Designing a minibinder against an HTH merR-type domain-containing protein from Bacillota

Target sequence: MTIKEVSKKYGISTDTLRYYERIGLFPRIKRTASGIRNFDEEACEWIVFIKCMRDCDIQIAPLTQYVALSFEKGTERQRLDILKEQRARLVRQRDELDATLERLNKKVQHYEDVLNAQG

Starting binder sequence: DDDDDDEFPASDPKFLKELINLAKFIMDLVRRNPKSKQYQFLLKNVAKYIARFLKKNKDAFDANPELRQYRDQLKEALKQMRELIKKLAQ

A model of the two together, with the target as the first chain:
Amino acid sequence: MTIKEVSKKYGISTDTLRYYERIGLFPRIKRTASGIRNFDEEACEWIVFIKCMRDCDIQIAPLTQYVALSFEKGTERQRLDILKEQRARLVRQRDELDATLERLNKKVQHYEDVLNAQG
Amino acid sequence: DDDDDDEFPASDPKFLKELINLAKFIMDLVRRNPKSKQYQFLLKNVAKYIARFLKKNKDAFDANPELRQYRDQLKEALKQMRELIKKLAQ
């Protein structure tokens, strides 16, 4: 598959795919004699994996570490720890959003009370 | 070939911040794990990408003063990455 075909199939821009390749989020893609990227079945499996991780909101920097470790034996614990830290980040973001929502709810209630006292 | 068209424009501060963070993150990985061949390879790849990115986007940075702080941070990061790569080659 060409980079344009992969982009359309998986919903990842061609600029993003090139960036991911160059920073090592997946292995270098084989090229035709004319220099055009040819994504074979293995390459597409990598694209699916990276998309899955990005859809889980795993940040680019720790994802590069995760992929680098995946080429070494015995790194399962280290890779799990990366995922746990990313999960902890999301939990903190959720808790912060919940706190923000609680403050806004109090303001909404106050405004509703003001309107009800007028009417 | 499609390589000449594959770089992000320097007009996106979110991308520039991400790239700066990636550079710093990888340098820290290598400093903490200096014998890791996989982290050394990652360092070399990202340094090469930043060097090419800075060269390809020179005019965009020159034309856009608000982006100069990110360009300067990328240049400093690249300098430090190259020094670290040289140290590891001893």

All structures here were computed rather than measured, so every effect on binding is a prediction.

Trial 1 applied E18F+R52T to the starting design, the initial running best. The binder's Glu18, in helix 1, hydrogen-bonded to the target's Tyr19 and rested against Ile60, while binder Arg52, in helix 2, sat near the like-charged target Arg22. What the pair did, in the prediction, was sharply reduce binding. No reliable complex emerged, so the contacts could not show why.

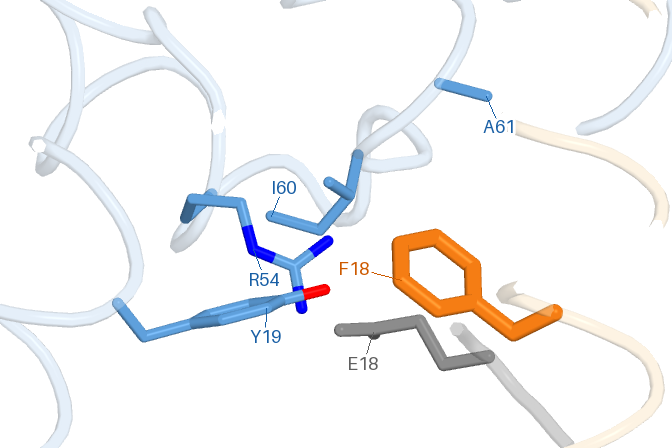
E18F near target Tyr19, Arg54, Ile60 and Ala61, with the old side chain gray, the new one orange and target residues blue. Throughout, dashed lines are the polar contacts of just the one model drawn; the description keeps to bonds found in a majority of the models.

Trial 2 was L19V+L29I+Y39F. In helix 1, Leu19 grazed the target's Tyr19 and Leu29 met its Gln65. Tyr39, in helix 2, lay against target Gln65, Ala68 and Leu69, hydrogen-bonding to Gln65. Predicted binding deteriorated greatly versus the running best. Val19 now leaned on target Tyr19 and the other packing survived, but Phe39 lacked the hydroxyl for the hydrogen bond, a plausible cause of the decline.

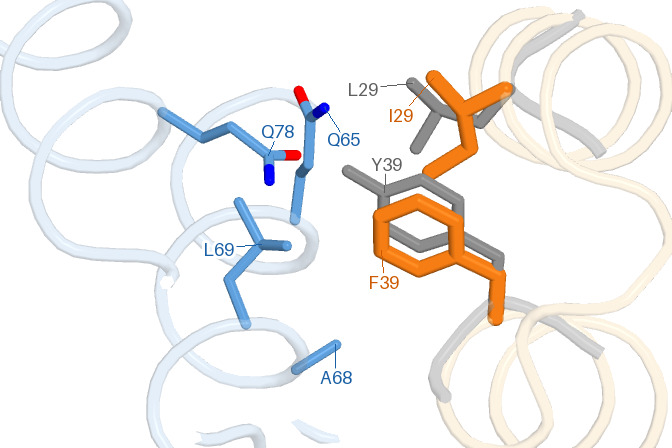
Y39F and L29I with target Gln65, Ala68 and Leu69.

Trial 3 was D3Q+I26F. Asp3, in the binder's acidic N-terminal loop, formed salt bridges with the target's Arg22, Arg31 and Arg37, and Ile26, in helix 1, skimmed target Thr64. The pair likely left complex formation about the same and was not kept. Gln3 made no lasting contact, while Phe26 settled against Thr64 and binder Asp2 gained a hydrogen bond to the backbone of target Arg37. Gains and losses may have cancelled.

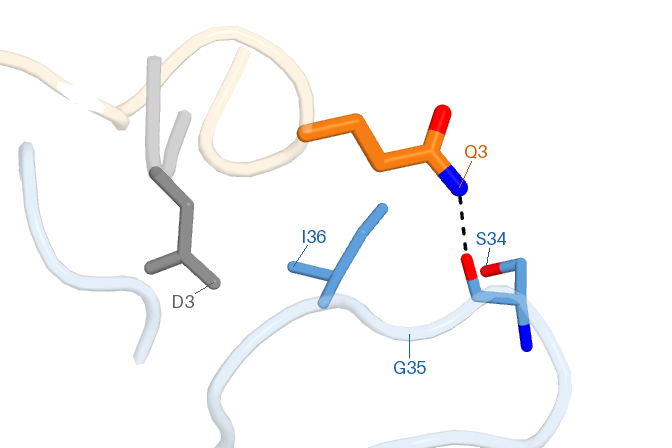
D3Q near target Ser34, Gly35 and Ile36, with the old binder laid onto the new pose.

Trial 4 was D3A+F8Y+F25W. Besides the salt-bridging Asp3, it changed loop residue Phe8, which brushed the target's Asp15, and Phe25 in helix 1, which covered target Ala61, Pro62 and Gln65. What these replacements did was reduce predicted binding. Ala3 lost the bridges and Tyr8 stayed peripheral, while Trp25 kept Ala61 and Pro62 and hydrogen-bonded to Gln65. The lost charge or the bulkier ring could have been responsible.

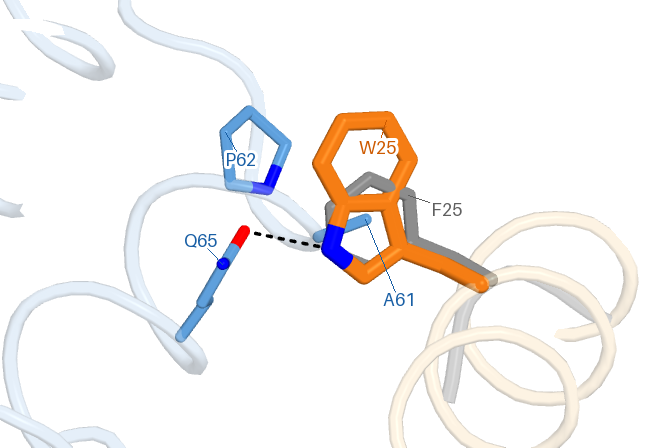
F25W with target Ala61, Pro62 and Gln65.

Trial 5 was E18V+Y49M. Glu18 bonded to the target's Tyr19, and Tyr49, in helix 2, lay across target Tyr19, Arg22 and Ile23. Modelled binding fell far below the running best. The binder could not be placed with confidence. Both partners of Tyr19 had changed together, so their effects could not be separated.

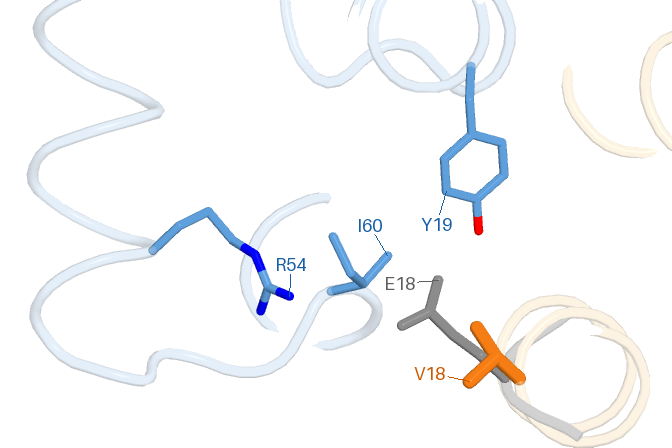
E18V near target Tyr19, Arg54 and Ile60, with the variant laid onto the earlier pose.

Trial 6 was F25Y+Y39E+R52P. Phe25 and Tyr39 both contacted the target's Gln65, and Arg52 lay near its Arg22. The combination likely disfavored complex formation. Tyr25 preserved the ring's packing and added a hydrogen bond to Gln65, but Glu39 hardly reached that residue and gave up target Ala68 and Leu69. Pro52 removed a like charge, yet proline tends to disrupt helices. Either cost could have masked a benefit at position 25.

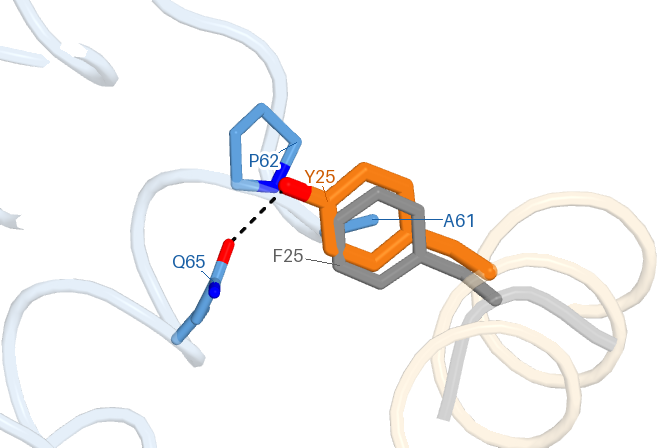
F25Y with target Ala61, Pro62 and Gln65.

Trial 7 was D6F+Y39T. Loop residue Asp6 touched the target's Arg18 and formed a salt bridge with its Arg22, while Tyr39 spanned target Gln65, Ala68 and Leu69. What the pair did to computed binding was cut it severely. Phe6 lay against target Asp15, Arg18 and Arg22 but could form no salt bridge, and Thr39 seemed too short to reach the target. Binder Glu18 also lost its hydrogen bond.

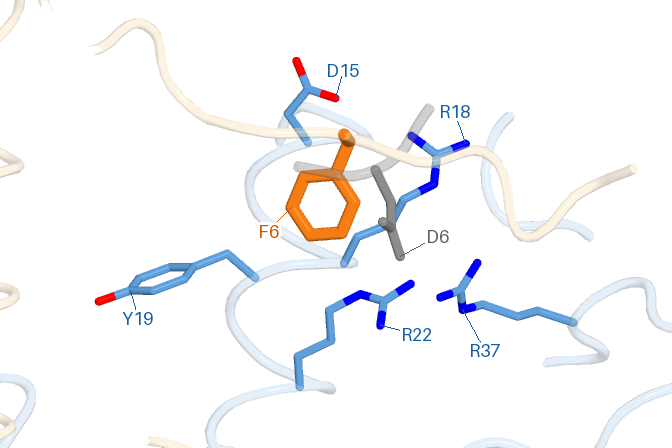
D6F with target Asp15, Arg18 and Arg22.

Trial 8 was L22W+Y49L. Leu22, in helix 1, nestled among the target's Ile23, Ala61 and Thr64, and Tyr49 shared Ile23 with it. Predicted binding worsened drastically against the running best. No dependable pose was found. Tryptophan may have overfilled a leucine-sized space, though losing the ring at position 49 could also have mattered.

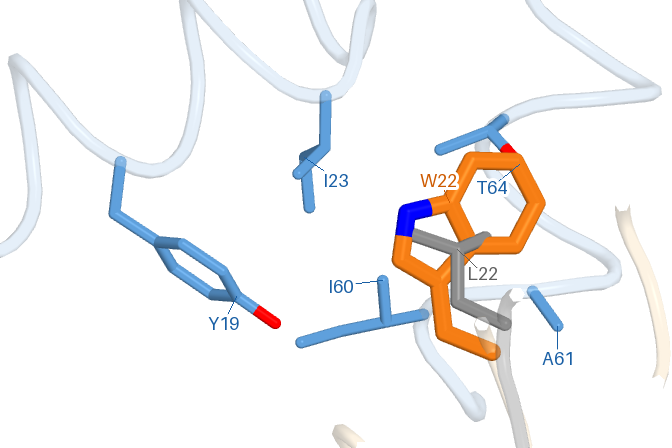
L22W with target Ile23, Ala61 and Thr64.

Trial 9 was D6W+E18I. Asp6 paired with the target's Arg22, and Glu18 with its Tyr19. The replacements likely disfavored complex formation strongly. The model gave no trustworthy arrangement to inspect, but exchanging acids for hydrophobic residues probably suited this arginine-rich surface poorly.

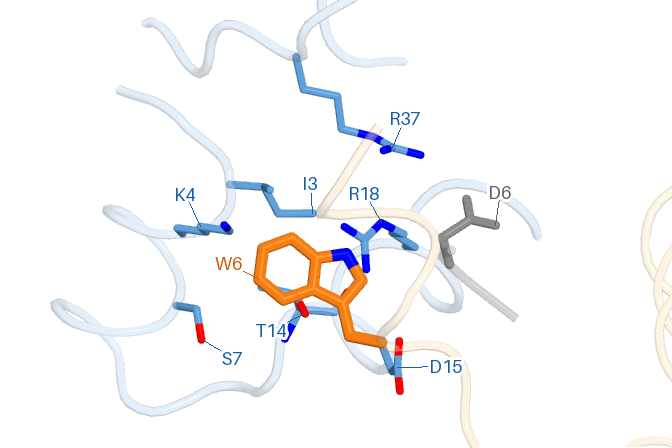
D6W near target Asp15, Arg18 and Arg37, with the variant laid onto the earlier pose.

Trial 10 was D2Q+L29S. Loop residue Asp2 formed salt bridges with the target's Arg31 and Arg37, and Leu29 leaned on its Gln65. What this did, by the prediction, was greatly weaken binding. The binder's placement became uncertain, leaving the cause open. The small, polar serine may have removed useful packing from helix 1.

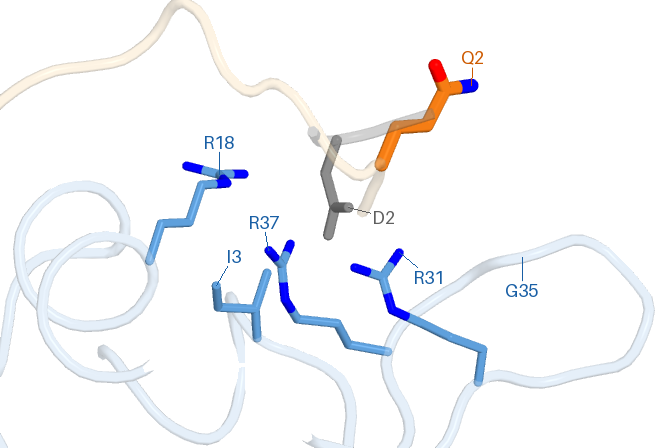
D2Q with target Arg18, Arg31 and Arg37.

Trial 11 was F8L+L19A+F25A. Phe8 and Leu19 made only glancing contact with the target's Asp15 and Tyr19, respectively, whereas Phe25 covered its Ala61, Pro62 and Gln65. Expected binding dropped steeply from the running best. Leu8 and Ala19 had no stable contacts, Ala25 no longer reached Pro62, and binder Tyr39 moved its hydrogen bond from Gln65 to target Glu72. Smaller side chains probably left the interface underfilled.

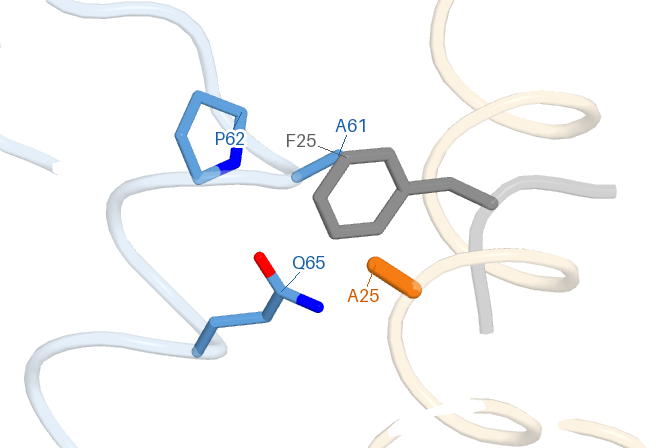
F25A with target Ala61, Pro62 and Gln65.

Trial 12 was D2F+Y49W. Asp2 engaged the target's Arg31 and Arg37, and Tyr49 its Tyr19, Arg22 and Ile23. The pair likely hindered complex formation severely. No convincing complex formed in the model. Keeping an aromatic ring at position 49 was insufficient here, although Phe2 may have shared the blame.

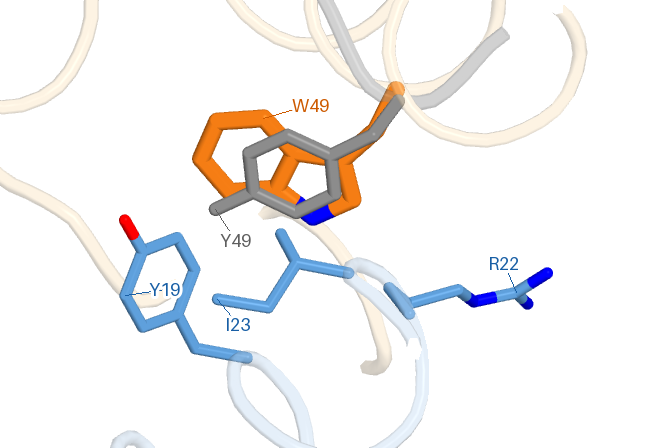
Y49W with target Tyr19, Arg22 and Ile23.

Trial 13 was D2N+S36R+Q38R. Asp2 held its arginine salt bridges, Ser36 in the loop between helices 1 and 2 just reached the target's Glu72, and Gln38 in helix 2 touched target Ala68 and Glu72. What the set did was boost predicted binding, and it became the running best. Arg36 formed a salt bridge with Glu72 and touched target Leu69, while Arg38 extended to target Phe71. Asn2 traded its bridges for a backbone hydrogen bond to target Arg18. Long, positive side chains plausibly suited the acidic Glu72 and its hydrophobic neighbors, though no replacement was tested alone.

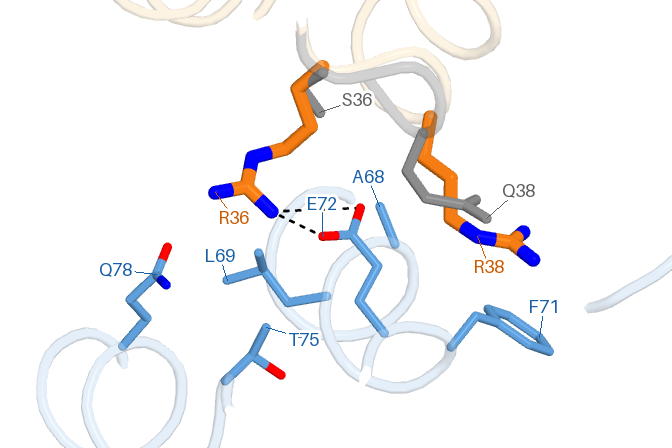
Q38R and S36R with target Ala68, Leu69, Phe71 and Glu72.

Trial 14 added L19T+N21Q+Y49A to this new design. In helix 1, Leu19 and Asn21 lightly touched the target's Tyr19 and Ala61, respectively, and Tyr49 still spanned target Tyr19, Arg22 and Ile23. Predicted binding deteriorated sharply versus the running best. Thr19 hydrogen-bonded to Tyr19, but Gln21 found no steady partner and Ala49 retained only Arg22. The new bond apparently could not make up for the missing ring.

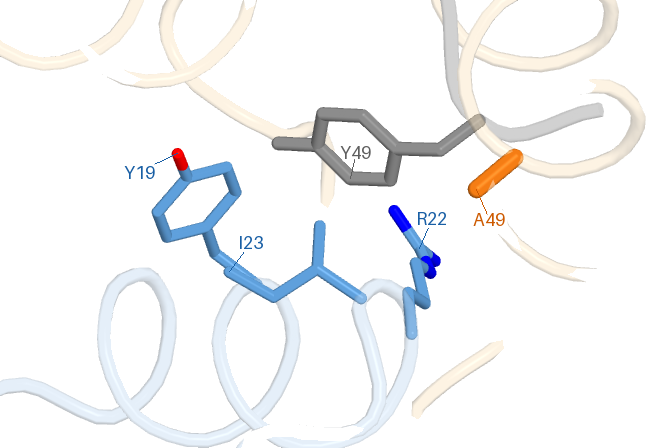
Y49A with target Tyr19, Arg22 and Ile23.

Trial 15 was F8E+R36S+R38E. Phe8 now rested on the target's Arg22, while Arg36 and Arg38 both contacted its Glu72. The changes likely worked heavily against complex formation. Glu8 gained a salt bridge with Arg22, but Ser36 lost hold of the target and Glu38 kept only target Ala68. This supported a preference for positive charge near Glu72, with the caveat that position 8 also changed.

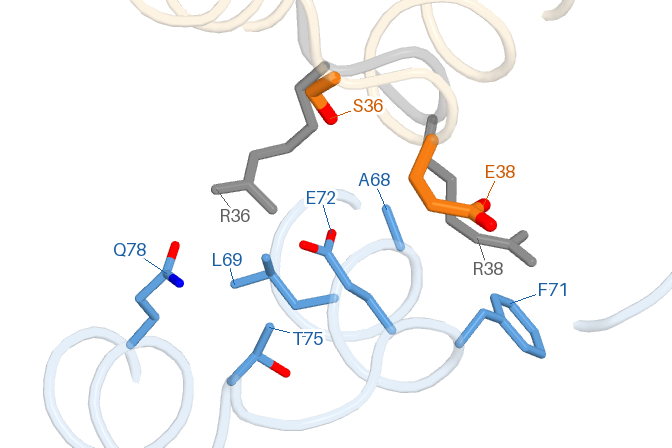
R38E and R36S with target Ala68, Phe71 and Glu72.

Trial 16 was N21H+F25Y. Asn21 only skimmed the target's Ala61, and Phe25 lay over its Ala61, Pro62 and Gln65. What the pair did was raise modelled binding, and it joined the trial 13 replacements in the running best. His21 lay against target Gln59 and Ala61, and Tyr25 again added a hydrogen bond to Gln65 without sacrificing packing. Both plausibly helped. The result also suggested that trial 6 had suffered from Y39E or R52P.

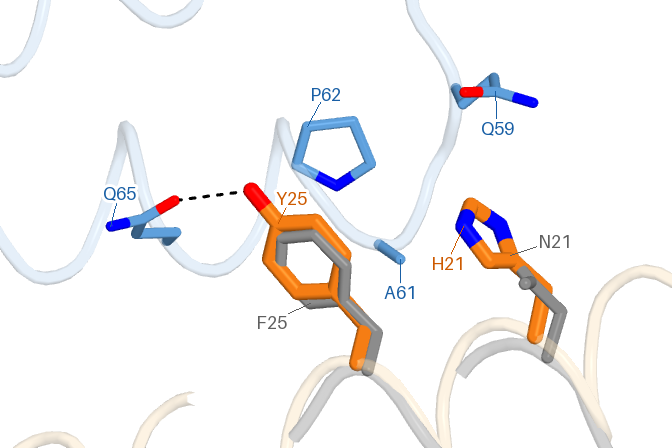
F25Y and N21H with target Gln59, Ala61, Pro62 and Gln65.

Trial 17 was Y25N+R38K. Tyr25 covered the target's Ala61 and Pro62 and bonded to its Gln65, while Arg38 touched target Ala68 and Phe71. Computed binding declined steeply relative to the running best. Asn25 kept only Ala61, Lys38 kept only Ala68, and binder Tyr39 lost its bond to Gln65. Polarity and charge were apparently not enough without the size and shape of the original side chains.

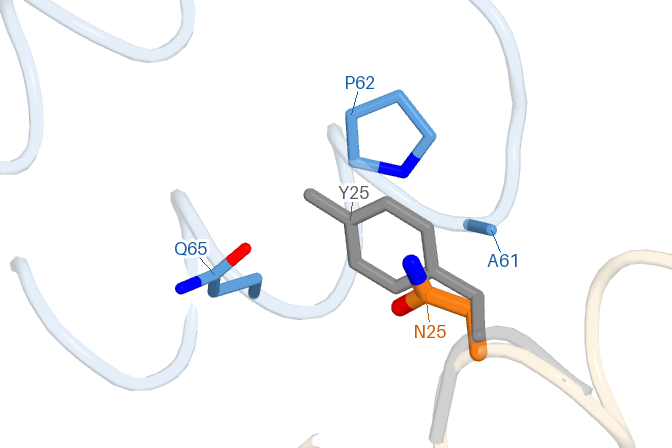
Y25N with target Ala61, Pro62 and Gln65.

Trial 18 was D1H+H21Y+Y49I. N-terminal Asp1 touched the target's Ile3 and Ile36 and hydrogen-bonded to its Arg37 backbone. His21 met target Gln59 and Ala61, and Tyr49 met target Tyr19, Arg22 and Ile23. The set likely disfavored complex formation by a wide margin. Tyr21 kept the histidine's partners, but His1 merely brushed target Lys4 and Ile49 lost Tyr19, making positions 1 and 49 the likelier causes.

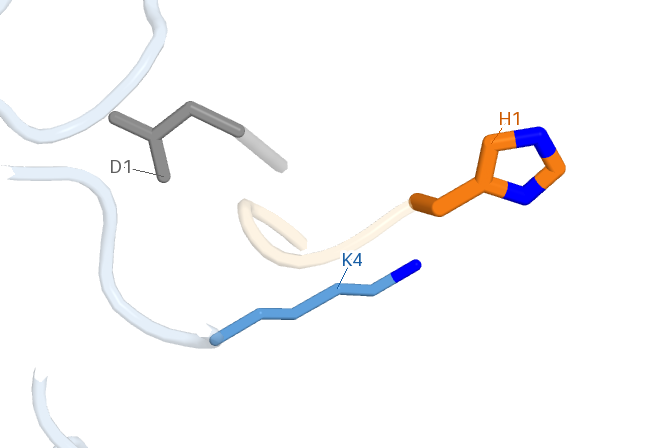
D1H near target Lys4, with the old binder laid onto the new pose.

The best design overall came from trial 16 and carried D2N+N21H+F25Y+S36R+Q38R. It had a confidently modelled interface and was predicted to bind better than the starting design.

Final binder sequence: DNDDDDEFPASDPKFLKELIHLAKYIMDLVRRNPKRKRYQFLLKNVAKYIARFLKKNKDAFDANPELRQYRDQLKEALKQMRELIKKLAQ

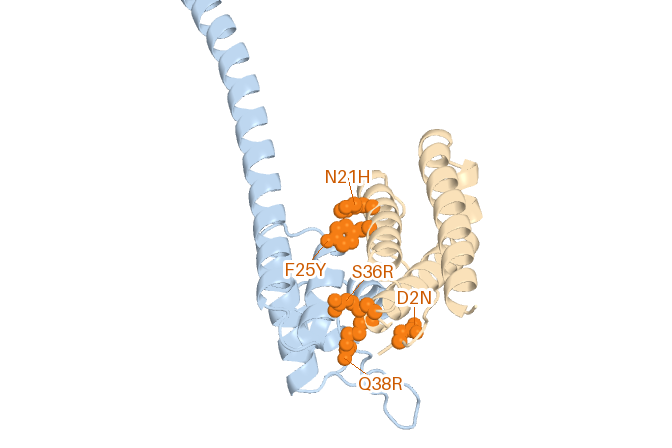
The final complex, with the target pale blue, the binder pale orange and side chains that differ from the start as orange spheres.

Although replacements were only tested in groups, the predictions favored a consistent pattern. Around the target's Tyr19 and Ile23, they favored binder Glu18 for hydrogen bonding, Tyr49 for broad packing, and the hydrophobic Phe15 (never varied) and Leu22. Along target Gln59 to Leu69, they favored histidine at binder position 21 and tyrosines at 25 and 39, whose rings covered the surface while their hydroxyls could bond to Gln65. Charge was best matched locally, with arginines at binder positions 36 and 38 near target Phe71 and Glu72, and a largely acidic N-terminal loop facing target Arg18, Arg31 and Arg37, though Asp2 and Asp3 each proved replaceable in one combination. The changes to avoid were hydrophobic residues in place of Glu18 or the loop acids, small side chains at position 25, acid at 38, and any of the tested substitutes for Tyr39 or Tyr49.